Client: The target is an SMI1/KNR4 family protein from Pseudomonadota. The site spans helices, strands and loops, mixing charged and hydrophobic residues.

Target sequence: MNIKSISGVAEINKGATQNELISLEVQLGNSIPSEYRTLLENANGFALKNGLIVYPTAEIFERNETFEVTEYAPGYLAIGDDSGGRAILISIEGNGVYLVDQGSMDPDEFELLSPTLSDWILQGCKLV

Starting nanobody: EVQLVESGGGVVQPGGSLRLSCAASGFTFSGFRMSWVRQAPGKGPEWVSSIMASGSLKLYADSVKGRFTISRDNSKNTLYLQMNSLRPEDTALYYCAKEANRRRGEEGYSSQGTLVTVSS

Consultant: Every structure and outcome here is computed from modelled interfaces, not measured. Numbering is sequential along each chain, with no antibody scheme. Each candidate mutates the reference, the best nanobody so far.

Client: Give a verdict on Arg33Tyr + Ser54Asp: tighter, looser or the same?

Consultant: Predicted far looser, with no reliable pose. Arg33's salt bridge to target Asp81 is removed, and an acid replaces the serine hydrogen-bonded to target Glu59. Either could be responsible.

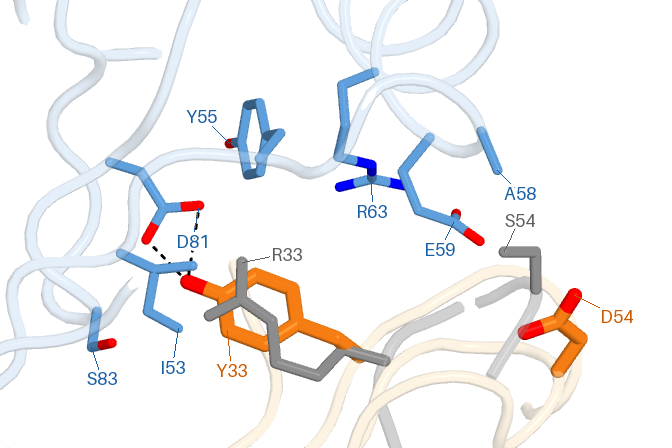
Arg33Tyr + Ser54Asp near target Glu59 and Asp81, with old side chains gray, new ones orange and target residues blue. Only one of the repeated predictions is pictured each time, with dashes for its possible hydrogen bonds; the description keeps to bonds found in a majority of the models.

Client: By your best estimate, does Met52Leu + Arg104Lys strengthen, weaken or preserve binding?

Consultant: Strengthens it, by this prediction, making this the reference. Leu52 keeps methionine's contacts with target Ile53 and Glu59, trading Tyr55 for Pro56. Lys104 loses arginine's hydrogen bond to the target's Glu65 backbone and finds no stable partner. Leucine may fit better, but neither mutation is isolated.

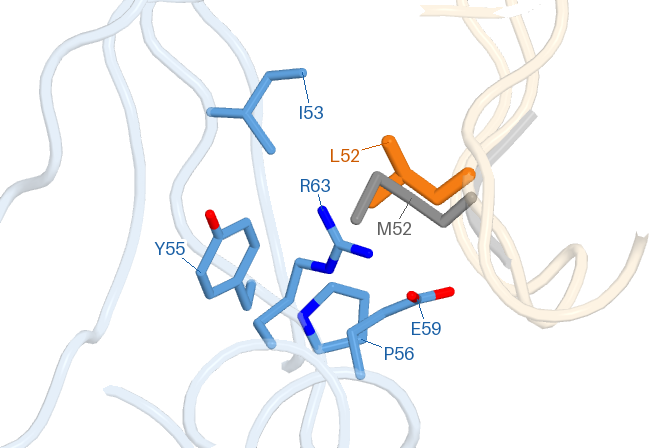
Met52Leu near target Ile53, Tyr55, Pro56 and Glu59.

Client: True or false: Leu52His changes binding very little.

Consultant: False; predicted binding deteriorates sharply, and no convincing complex emerges. A polar ring probably suits target Ile53 and Pro56 less well than leucine's hydrocarbon.

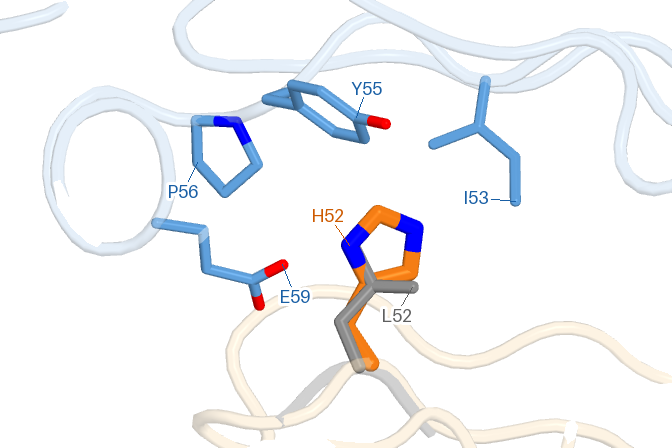
Leu52His near target Ile53, Pro56 and Glu59.

Client: Where does Gly31Asn + Ala53Gly land relative to the reference?

Consultant: Above it in the predictions, so both carry forward. Position 31 keeps its backbone hydrogen bond to target Arg63, as does 53 to target Glu59. Asn31 adds packing against target Glu62, which may help, though Gly53 could contribute too.

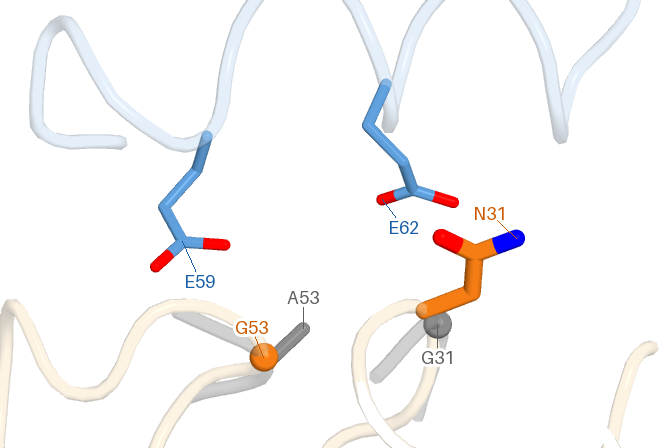
Gly31Asn + Ala53Gly beside target Glu59 and Glu62.

Client: Describe the change in predicted affinity from Arg33Gly + Asn101Ser.

Consultant: It falls steeply, and the binder's placement becomes uncertain. Arg33 pairs with target Asp81 and hydrogen-bonds to target Ser83, whereas Asn101 only grazes target Thr66. Losing arginine seems the likelier cause.

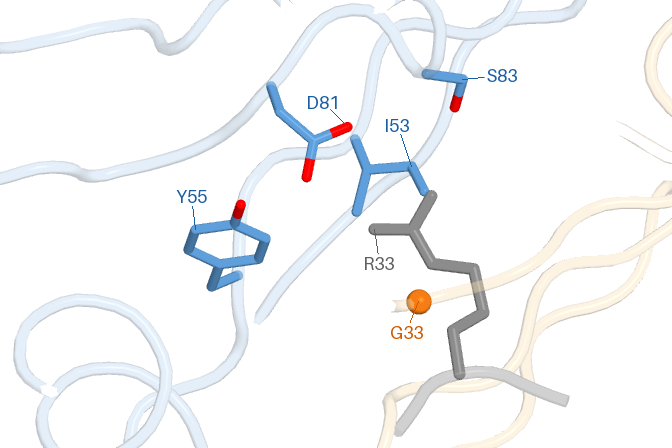
Arg33Gly near target Asp81 and Ser83.

Client: What's the likely effect of Leu57Ser?

Consultant: A large predicted loss in binding, without a dependable pose. Leu57 rests against target Phe46 and Pro56, and serine is probably too small and polar to cover that hydrophobic surface.

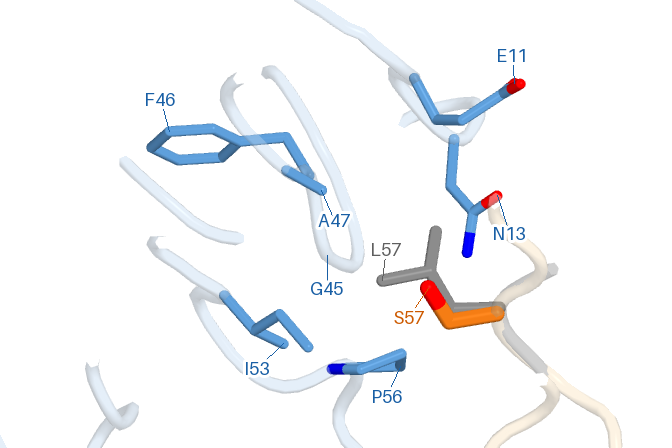
Leu57Ser, overlaid on the reference pose, near target Phe46 and Pro56.

Client: Is Ser54Asn + Arg103Ser tighter, looser or the same?

Consultant: Looser, as modelled. Asn54 reaches the target's Ala58 backbone but loses serine's side-chain bond to target Glu59. Ser103 still touches target Phe67 and bonds to the Gln102 backbone, but gives up arginine's salt bridge to target Glu68, packing against Tyr72 and bonds to the Gly103 and Ser104 backbones. The new contacts apparently cannot compensate.

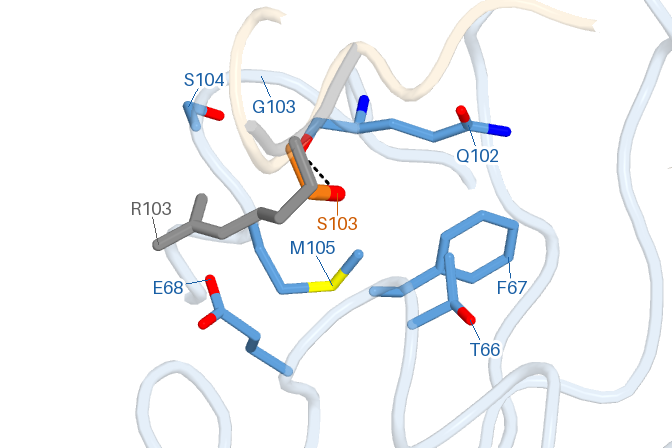
Arg103Ser near target Phe67, Glu68 and Gln102.

Client: Would you estimate that Ser54Gly + Leu57Asp strengthens, weakens or preserves binding?

Consultant: Weakens it greatly, by this prediction, leaving no trustworthy pose. Gly54 lacks the hydroxyl that bonds to target Glu59, while Asp57 would bring charge to target Phe46 and Pro56. Both plausibly hurt.

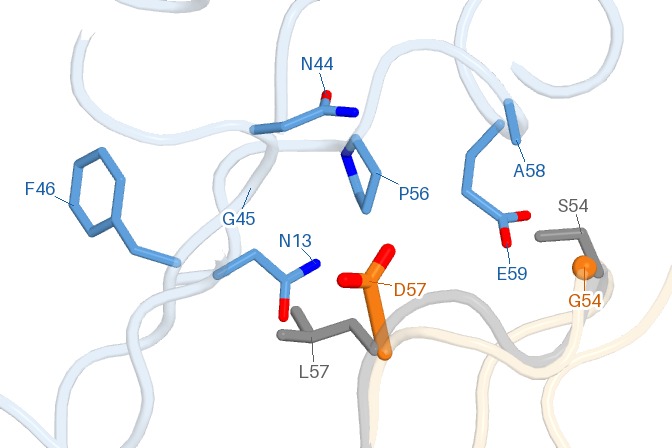
Ser54Gly + Leu57Asp, overlaid on the reference pose, near target Phe46, Pro56 and Glu59.

Client: True or false: Arg102Ala + Arg103Glu makes little difference.

Consultant: False; computed binding deteriorates badly. Ala102 loses arginine's contact with target Gly85 and salt bridge to target Asp101. Glu103 puts a negative charge near target Glu68, probably turning attraction into repulsion, although the mutations' effects cannot be separated.

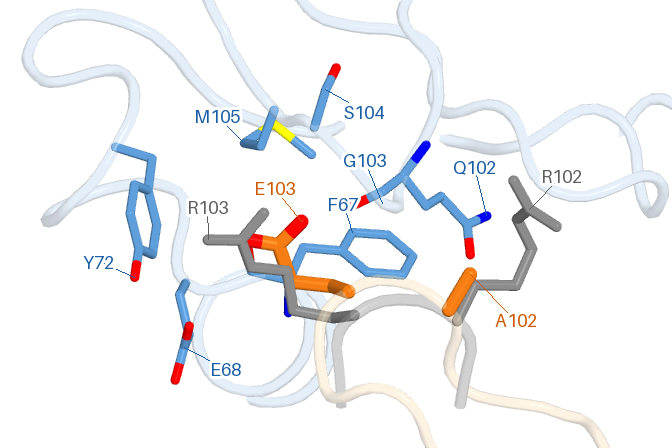
Arg102Ala + Arg103Glu near target Phe67, Glu68 and Gly103.

Client: Where does Leu52Ile + Arg103Tyr land?

Consultant: Far below the reference in predicted binding. Ile52 keeps leucine's partners, though binder Ser56 and Leu57 lose touch with target Pro56. Tyr103 lies against target Phe67 and Met105 without arginine's salt bridge or hydrogen bonds. Either disturbance could matter.

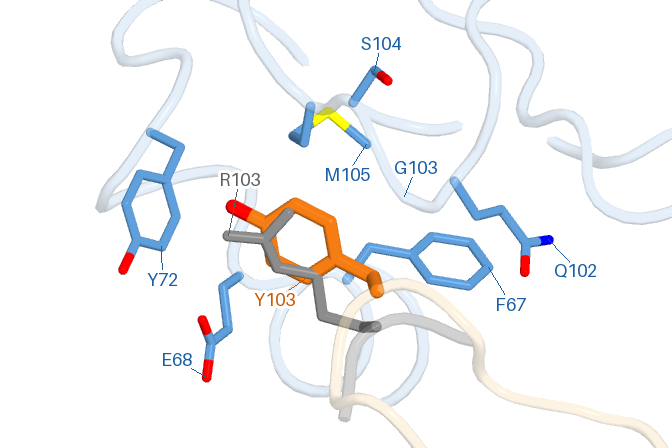
Arg103Tyr near target Phe67, Glu68 and Met105.

Client: How does predicted affinity change with Leu52Asp + Asn101Leu?

Consultant: It falls a long way. Leu101 makes fuller contact with target Thr66, but Asp52 loses target Ile53 and Pro56 and sits beside the target's like-charged Glu59, the more probable problem.

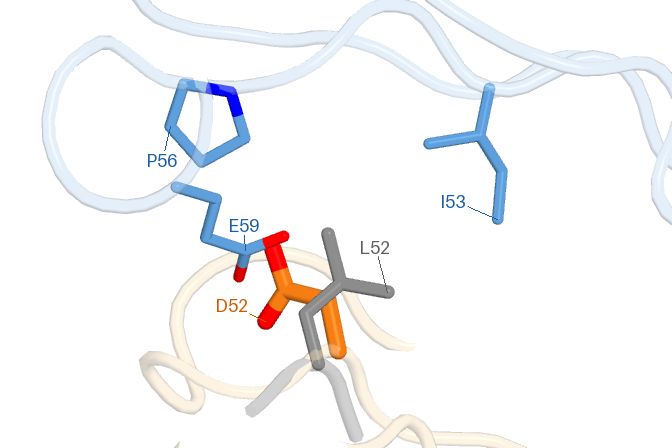
Leu52Asp beside target Ile53, Pro56 and Glu59.

Client: What is Leu52Phe + Glu99Tyr likely to do?

Consultant: A heavy loss in binding is expected, and the pose is unresolved. Phenylalanine may crowd leucine's place against target Ile53 and Pro56, while Tyr99 cannot keep glutamate's salt bridge to target Arg63.

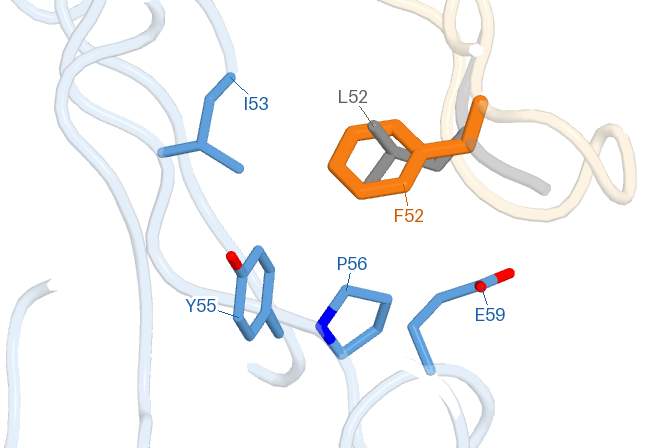
Leu52Phe near target Ile53, Tyr55 and Pro56.

Client: Your verdict on Arg102Tyr: tighter, looser or the same?

Consultant: Predicted tighter, so it becomes the reference. Tyr102 gives up the salt bridge to target Asp101 but extends its packing from target Gly85 to Gly84 and Gln102. Glycines leave backbone exposed, which may suit a flat ring. Binder Arg103 also gains hydrogen bonds to the target's Phe67 and Gln102 backbones, while binder Glu99 loses target Arg63 and sits near the like-charged Asp81.

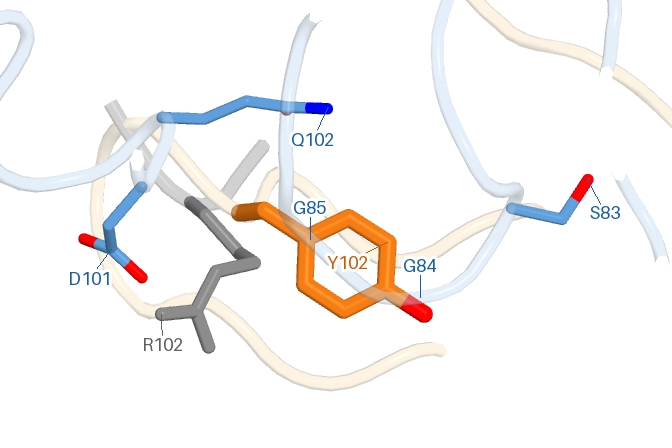
Arg102Tyr near target Gly84, Gly85, Asp101 and Gln102.

Client: True or false: Leu59Phe + Lys104Arg changes binding very little.

Consultant: True, as predicted, so the reference stays. Phe59 keeps target Glu11 and Ala47 and adds Ile53, without evident net benefit. Lys104 by now forms a salt bridge with target Glu68, and arginine preserves it.

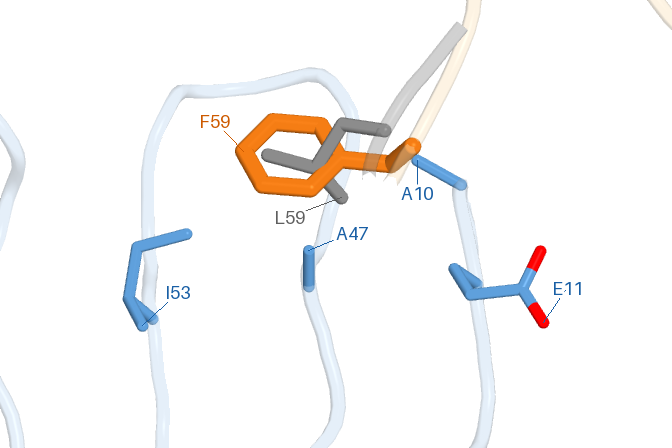
Leu59Phe near target Glu11, Ala47 and Ile53.

Client: Where does Ser54Asp + Arg103Tyr stand against the reference?

Consultant: Far below it in the predictions, with no credible docked arrangement. Aspartate may repel serine's former partner, target Glu59, and tyrosine cannot replace arginine's charge pairing with target Glu68.

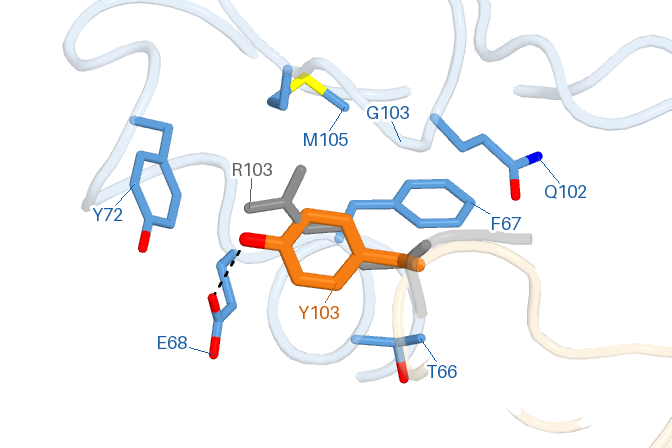
Arg103Tyr near target Phe67, Glu68 and Tyr72.

Client: Describe what Arg103Asn does to predicted affinity.

Consultant: It falls. Asn103 touches target Thr66 and Gln102 and bonds to the Thr66 backbone, but loses the salt bridge to target Glu68, the packing against Phe67 and Tyr72, and arginine's hydrogen bonds. Both length and charge probably matter here.

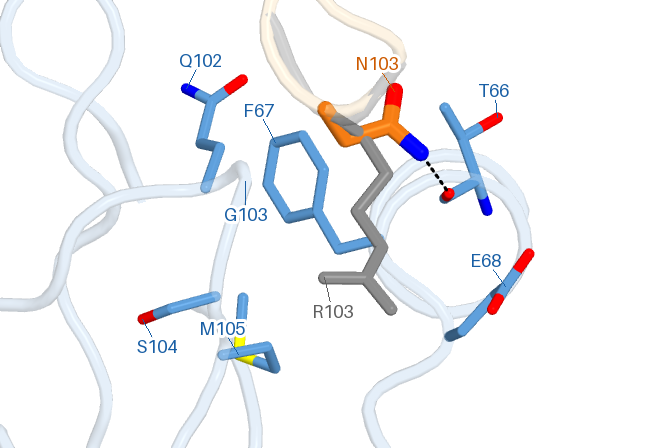
Arg103Asn near target Thr66, Glu68 and Gln102.

Client: Which design is best overall?

Consultant: The one carrying Gly31Asn + Met52Leu + Ala53Gly + Arg102Tyr. Its predicted binding is far better than the starting nanobody's, and its interface is confidently modelled.

Final sequence: EVQLVESGGGVVQPGGSLRLSCAASGFTFSNFRMSWVRQAPGKGPEWVSSILGSGSLKLYADSVKGRFTISRDNSKNTLYLQMNSLRPEDTALYYCAKEANYRKGEEGYSSQGTLVTVSS

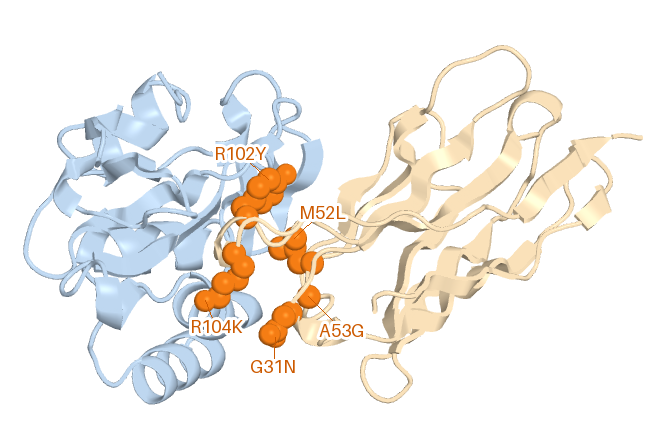
The final complex, with the target pale blue, the binder pale orange and mutated side chains as orange spheres.

Client: What does this target want from a binder?

Consultant: The predictions favor leucines at binder positions 52 and 57, covering the hydrophobic patch around target Ile53 and Pro56. They also favor tyrosine at 102 against target Gly84 and Gly85, and arginine at 103 to reach target Glu68, Phe67, Tyr72 and nearby backbone. Single mutations support each choice.

Paired mutations suggest, less firmly, keeping Arg33 for target Asp81, Ser54 for target Glu59, and Asn31 with Gly53 along the target's helix. Positions 59 and 104 appear to tolerate conservative swaps.

The predictions argue against polar replacements at 52 or 57, shortening Arg103, and placing acids beside target Glu59 or Glu68.